# A minibinder for a Phytophthora DUF7587 domain-containing protein

A tryptophan on a loop marks this site on a DUF7587 domain-containing protein from Phytophthora, near a helix rich in histidines. The binder is a 65-residue miniprotein. All structures and binding effects here are computed, not measured, and may be mistaken.

Target sequence, possibly a single domain: MPSTTAKIVAQYECDQIPSKLYRVRYSGNQSLKSRCRPAFTVSNDFKTAVEQHLTWCSCEPTPFVSLFGDQNHAMNWAHHLLEHGYHDVVLLEIDSSRLGPLFRVRDLVTNHKVQTTLPEYMYQDEYLVLRKIPRRSIINKISVELEK

Starting binder: EEVELQKGKIYEEIIDGKRYVYFLKSDFPQAMERLTAAFDVTESDLKPKKPKKGQKALMFEIKPK

This is the structural model for those sequences.
Amino acid sequence: MPSTTAKIVAQYECDQIPSKLYRVRYSGNQSLKSRCRPAFTVSNDFKTAVEQHLTWCSCEPTPFVSLFGDQNHAMNWAHHLLEHGYHDVVLLEIDSSRLGPLFRVRDLVTNHKVQTTLPEYMYQDEYLVLRKIPRRSIINKISVELEK
Amino acid sequence: EEVELQKGKIYEEIIDGKRYVYFLKSDFPQAMERLTAAFDVTESDLKPKKPKKGQKALMFEIKPK
């Protein structure tokens, strides 16, 4: 019998996921794990956690890790990090078939009544994986450096 | 003159036909990661409104990909 948390998660999984997703690690955030474990008793717990994830001023940990679908955008983000004084910048290419439950933020807002004050362009390419990005899902690592 | 910028909020303006986004510097990691997914972005020195005393903001020109 699947757990209550697993039953809730299944309601929100999206079926249209890119084969590859991207994450940038840098001196300000090296983590591939969420700050807390998923624990949902009712569907509203899931939606509240997503809303907290989208509320950047919130201190509440969520069980999600963000990934993005466009490599060029991840590379551009990495360069902006370098320009703003961050270091140890690495772009990770992730095999989405090796991830746990995945959600598309745009789908959650549009089809599942998740509320946000962010304009759509701030989450249109955002995906959430439950709990962690396993090391086995990492296909490629690109160290990103300032051009001379 | 001065405006109080809210943490976690994104602001937009059109200046001389160009589209800009600005936000608190403290929101840079969250905001920029998402912004670069949607647009080609270039940092701007323009300061169309001064943040409230003690607040620091960043401004970027955004263009369609």

Each round mutates the best design so far and is compared with it. Mutations are always in the binder.

## The start of helix 1 and its surroundings

Round 1 combines V21A and P29A. V21, in strand 2, grazes target Y121, while P29, in helix 1, brushes target Y26, W77 and Y86. What would you expect the pair to do to binding?

Result: It is predicted to strengthen it, and both mutations are kept. A21 has no lasting target contact, but A29 rests against target Y26 and makes a backbone hydrogen bond to W77. Binder E33 and T36 gain hydrogen bonds to target H73, though some contacts elsewhere fade. Removing the rigid proline may help the helix settle, but neither mutation can be credited alone.

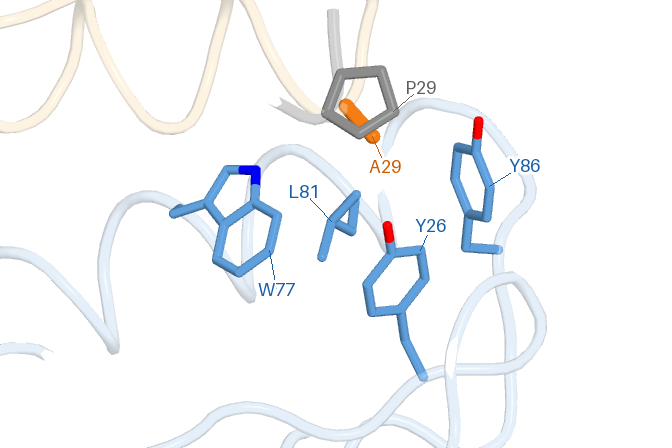
P29A near target Y26, W77, L81 and Y86, with the old side chain gray, the new one orange and target residues blue. The close-ups each come from a single predicted structure, whose polar contacts are dashed; the description keeps to bonds found in a majority of the models.

Round 2 tries K53D, reversing the charge of a loop residue with no stable target contact. Gain, loss or wash?

Result: A predicted gain, and D53 is carried forward. It also stays clear of the target, although binder K7 now meets target C57 and binder D27 meets W56. Any effect is presumably indirect, and the contacts do not reveal its cause.

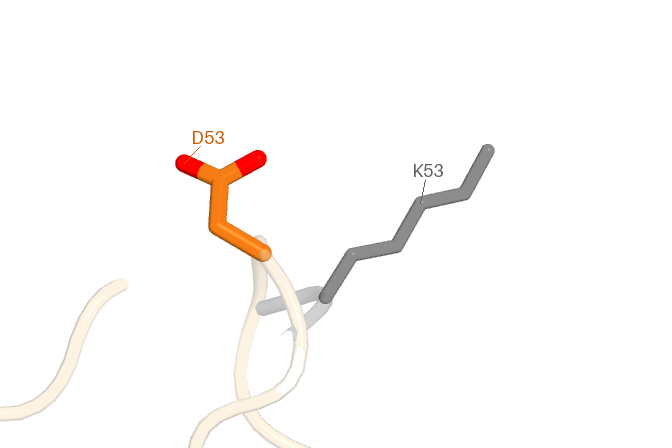
K53D, with no target residue close enough to draw.

Round 3 makes K49R, in a loop position that does not engage the target. Is this predicted to improve on the best design so far?

Result: No, the two are roughly equal, so K49 stays. Arginine keeps the positive charge and likewise finds no partner on the target.

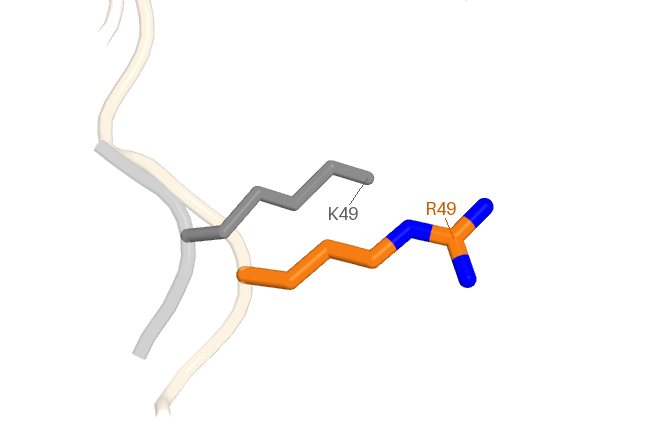
K49R, with no target residue near enough to show.

## Helix 1 against the histidine-rich helix

Round 4 tests F28M. In helix 1, F28 nestles among target H80, L81, H84 and Y86. How should binding respond, if at all?

Result: It is predicted to weaken greatly. M28 only skims target H80 and H84, and binder A29 and M32 lose their contacts with W77. A flexible methionine probably cannot replace a broad, flat ring in this largely aromatic patch.

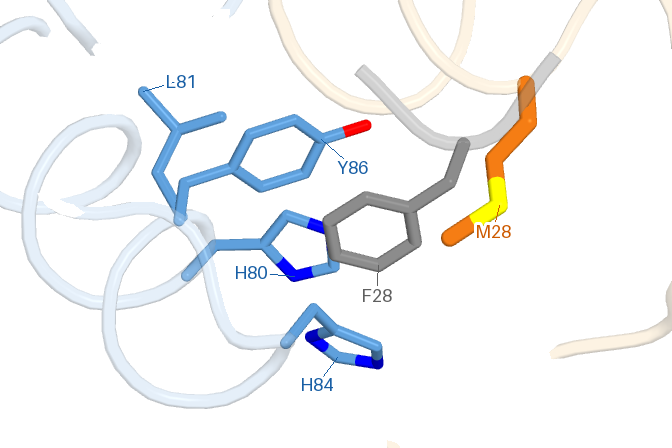
F28M beside target H80, L81, H84 and Y86.

Round 5 pairs E33D with A37L, both in helix 1. E33 lies against target F68 and W77, and A37 against H73. Both make backbone hydrogen bonds to H73, and A37 makes another to Q124. Gain, loss or wash?

Result: A large predicted loss. The binder can no longer be placed reliably on the target. Aspartate may be too short to cover the rings, or leucine too bulky for a close approach, and the pair cannot tell us which.

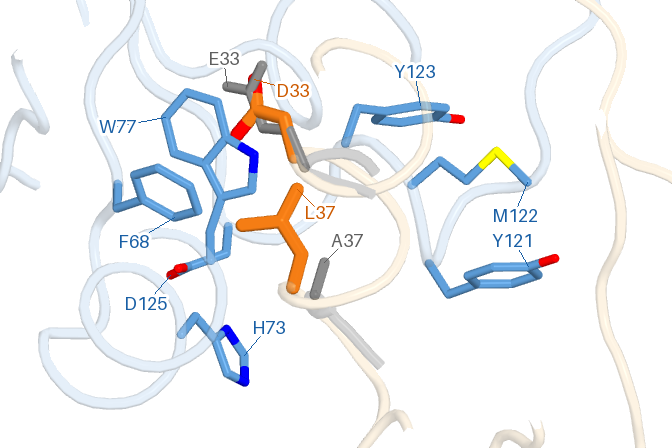
E33D and A37L near target F68, H73, W77, Y121 and D125.

Round 6 tries F28Y, adding a hydroxyl to the ring that sits among target H80, L81, H84 and Y86. Is the variant predicted to be an improvement?

Result: No, it is a long step backward. Y28 hydrogen-bonds to target H80 and still contacts Y86, but loses L81 and H84. The backbone hydrogen bonds from binder A29 and E33 also go. Accommodating the hydroxyl may displace the ring, so aromatic character alone seems insufficient.

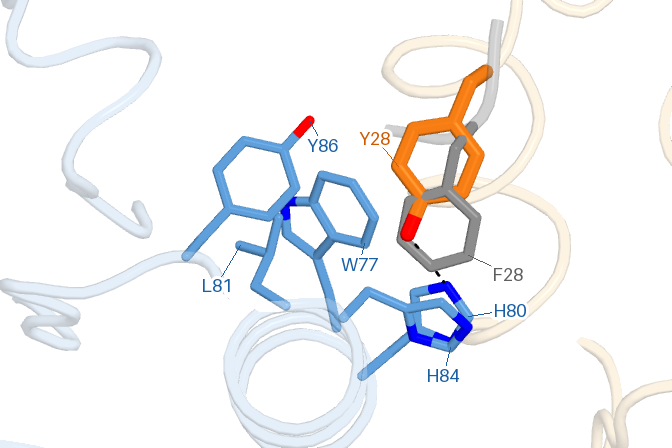
F28Y with target W77, H80, L81, H84 and Y86.

Round 7 makes M32Q, where the helix 1 methionine lies across target W77 and H80. What effect on binding would you expect?

Result: It is predicted to be much weaker, with no dependable bound arrangement. Glutamine is similar in length, but its polar amide is probably costly to bury against these rings.

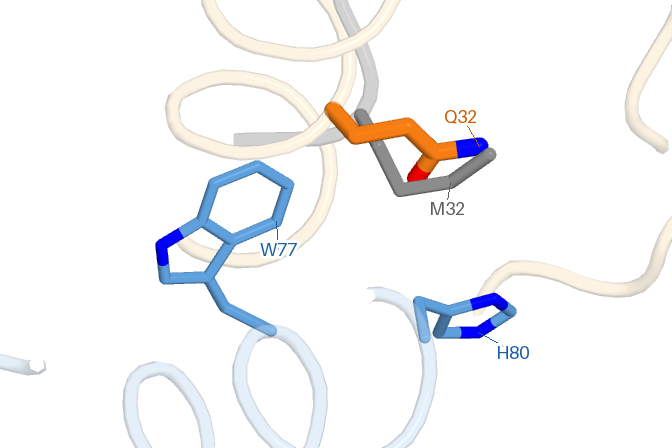
M32Q next to target W77 and H80.

Round 8 combines E12D and F28L. E12, in strand 1, hydrogen-bonds to target Y121, and F28 occupies the patch from target H80 to Y86. Gain, loss or wash?

Result: A large predicted loss, and the binder's position becomes uncertain. Both replacements are smaller, so either could leave a partner out of reach.

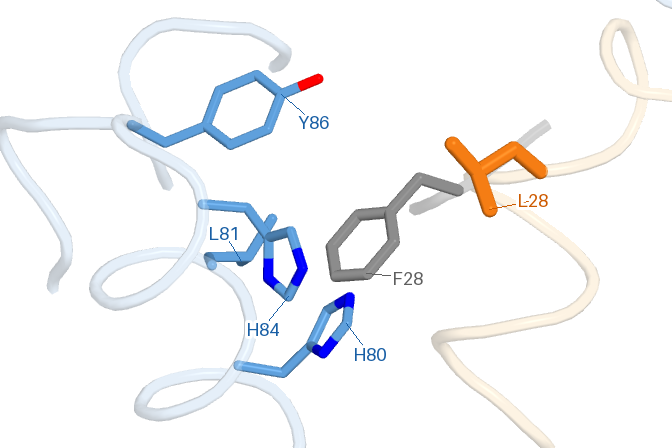
F28L near target H80, L81, H84 and Y86.

## Around target W56 and Y121

Round 9 tests Q30N, shortening a helix 1 side chain that leans on target W56. Is this predicted to beat the best design so far?

Result: No, it falls far behind. N30 still touches W56, and binder T36 picks up target N76, so the contacts do not explain the drop. Asparagine's poorer tendency to form helices is one possibility.

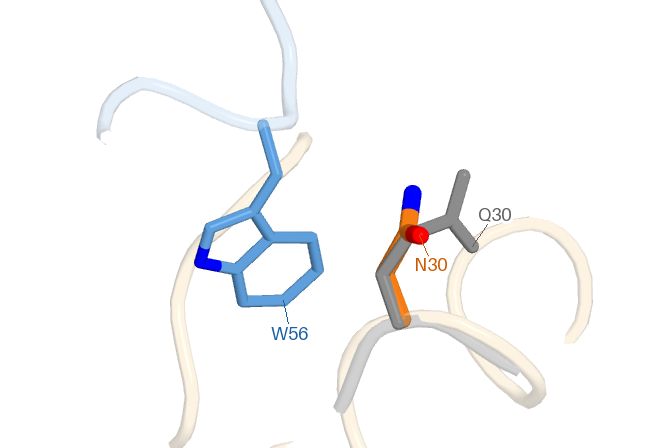
Q30N beside target W56.

Round 10 pairs I10P with L58I. I10, in a loop, rests on target W56 and M122, while L58, in strand 4, has no persistent target contact. What would you expect for binding?

Result: It is predicted to weaken sharply. P10 keeps both partners and I58 grazes target H84, while binder A29 loses Y26. These small differences say little. Proline might strain the loop, or isoleucine might disturb the binder's own packing.

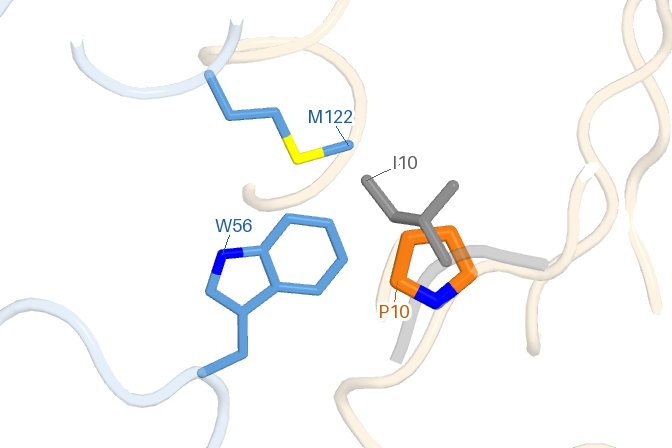
I10P with target W56 and M122.

Round 11 brings K9R and A31V. Loop residue K9 brushes target W56, and A31 sits against the same ring from helix 1. Gain, loss or wash?

Result: A predicted loss. R9 drops its contact, while V31 touches both W56 and M122. Binder I10 and D27 lose W56, and F28 loses target H80. The branched valine may crowd its neighbors, though its effect is not separated from that of K9R.

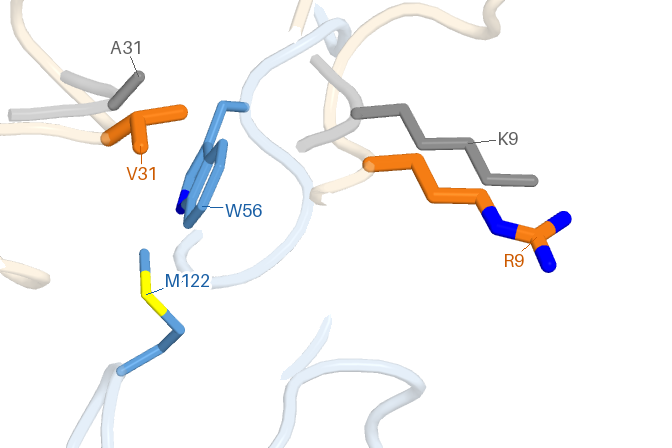
A31V and K9R near target W56 and M122.

Round 12 tries F39I, in strand 3, where the phenylalanine meets target Y121. Is an improvement predicted?

Result: No, a large step backward. I39 still reaches Y121, but other contacts rearrange: binder M32 loses target W77 and E33 loses its hydrogen bond to H73, while T36 gains W77. The phenyl ring may help position helix 1 as well as touch the target.

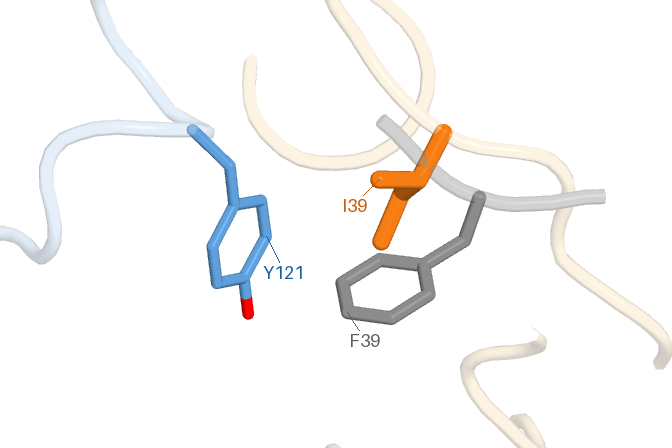
F39I against target Y121.

## Along helix 1 and the binder's strands

Round 13 combines E33K and A37E. E33 contacts target F68, W77 and H73, while A37 sits against H73, with backbone hydrogen bonds to it and Q124. What should happen to binding?

Result: It is predicted to weaken. K33 keeps the glutamate's partners. E37 adds hydrogen bonds to the backbone of target Q124 and D125, but brings its negative charge close to that of D125. Repulsion may outweigh the new bonds.

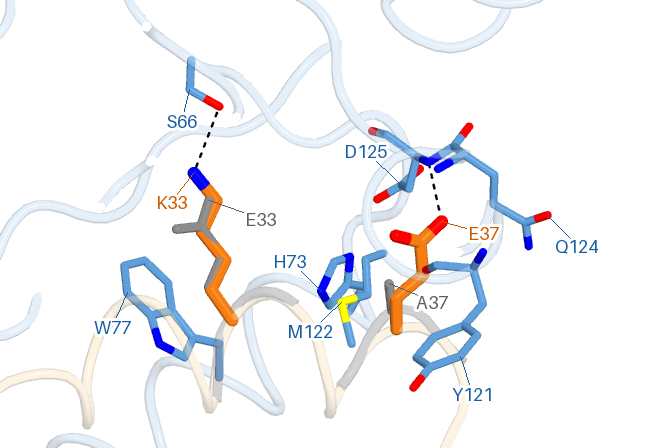
E33K and A37E near target S66, H73, W77, Q124 and D125.

Round 14 makes F28L alone, replacing the ring among target H80, L81, H84 and Y86. Gain, loss or wash?

Result: A large predicted loss. L28 holds no lasting contact, the binder shifts, and binder A29 and E33 lose their backbone hydrogen bonds. This mutation could by itself account for much of round 8's decline. With methionine and tyrosine also faring badly, the patch appears to need phenylalanine's particular shape and nonpolar edge.

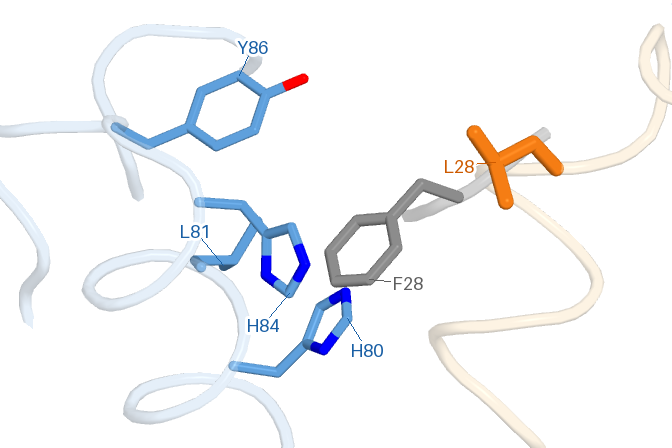
F28L amid target H80, L81, H84 and Y86.

Round 15 applies A21V and A29P, undoing round 1 while keeping D53. A21 is clear of the target, and A29 contacts target Y26 and hydrogen-bonds to W77. Is this predicted to improve on the best design so far?

Result: No, it is a step backward. V21 again grazes target Y121, and P29 only brushes Y26, W77 and Y86, without the hydrogen bond. This supports the alanine pair, still without separating its members.

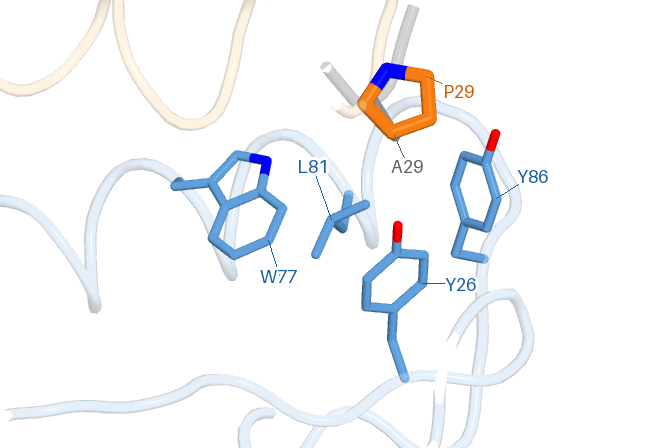
A29P near target Y26, W77, L81 and Y86.

Round 16 tests E33K alone, at the position that lies against target F68 and W77 and bonds through its backbone to H73. What would you expect it to do to binding?

Result: It is predicted to strengthen it, and K33 is kept. Lysine retains those contacts and adds a hydrogen bond to target S66, although binder A29 loses Y26. Its long chain probably covers the rings while its amine reaches the serine. This points to A37E as the liability in round 13.

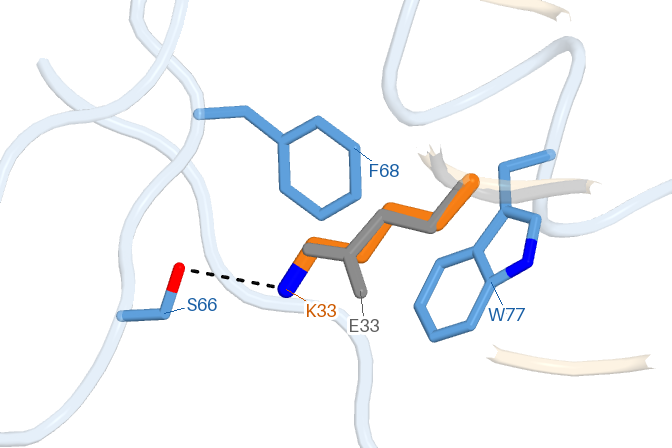
E33K with target S66, F68 and W77.

Round 17 pairs I14T in strand 1 with A57V in strand 4. Neither original residue holds a target contact. Gain, loss or wash?

Result: A predicted wash, so neither is adopted. Both new residues stay off the interface, and threonine and valine generally suit strands.

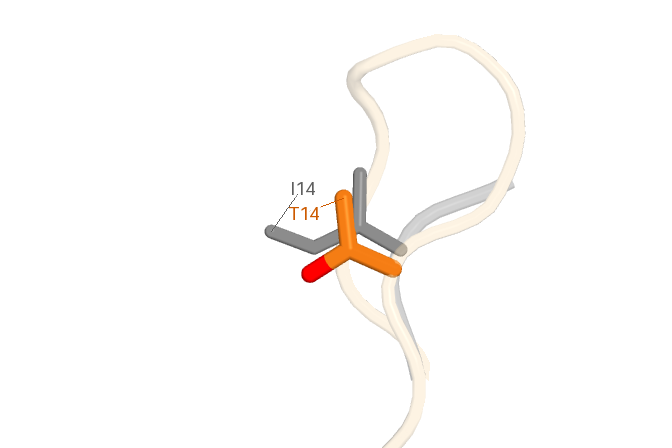
I14T, with no target residue close enough to draw.

## The interface as a whole

The best design overall comes from round 16 and carries V21A, P29A, E33K and K53D. It is predicted to bind far better than the starting design, with a confidently modelled interface.

Its sequence: EEVELQKGKIYEEIIDGKRYAYFLKSDFAQAMKRLTAAFDVTESDLKPKKPKDGQKALMFEIKPK

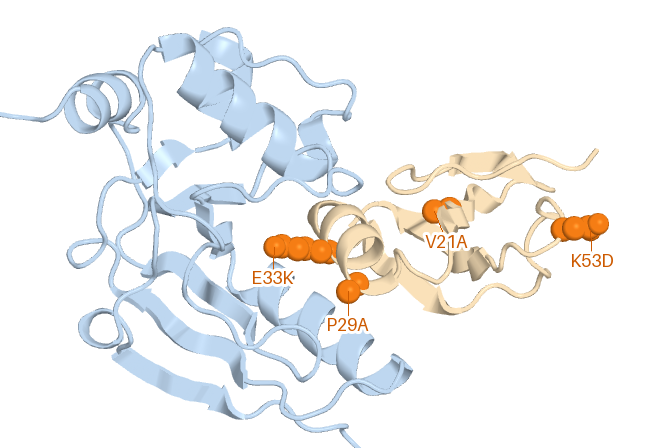
The final complex, with the target pale blue, the binder pale orange and the side chains that differ from the start as orange spheres.

The predictions favor a binder whose helix 1 carries most of the interface. They favor phenylalanine at binder position 28 against target H80, L81, H84 and Y86, and nonpolar methionine at 32 against W77 and H80. At 33 they prefer lysine, which spans target F68 and W77 and reaches S66. Glutamine at 30 suits target W56, and phenylalanine at 39 suits Y121.

On evidence from paired mutations, they also favor small alanines at binder positions 21, 29, 31 and 37, and isoleucine at 10. Aspartate at 53 helps for reasons the contacts leave open.

The predictions argue against replacing binder F28 or F39, putting a polar amide at 32, shortening Q30, or placing a negative charge at 37 beside target D125. An added hydrogen bond appears to help here only when the surrounding packing and charges stay compatible.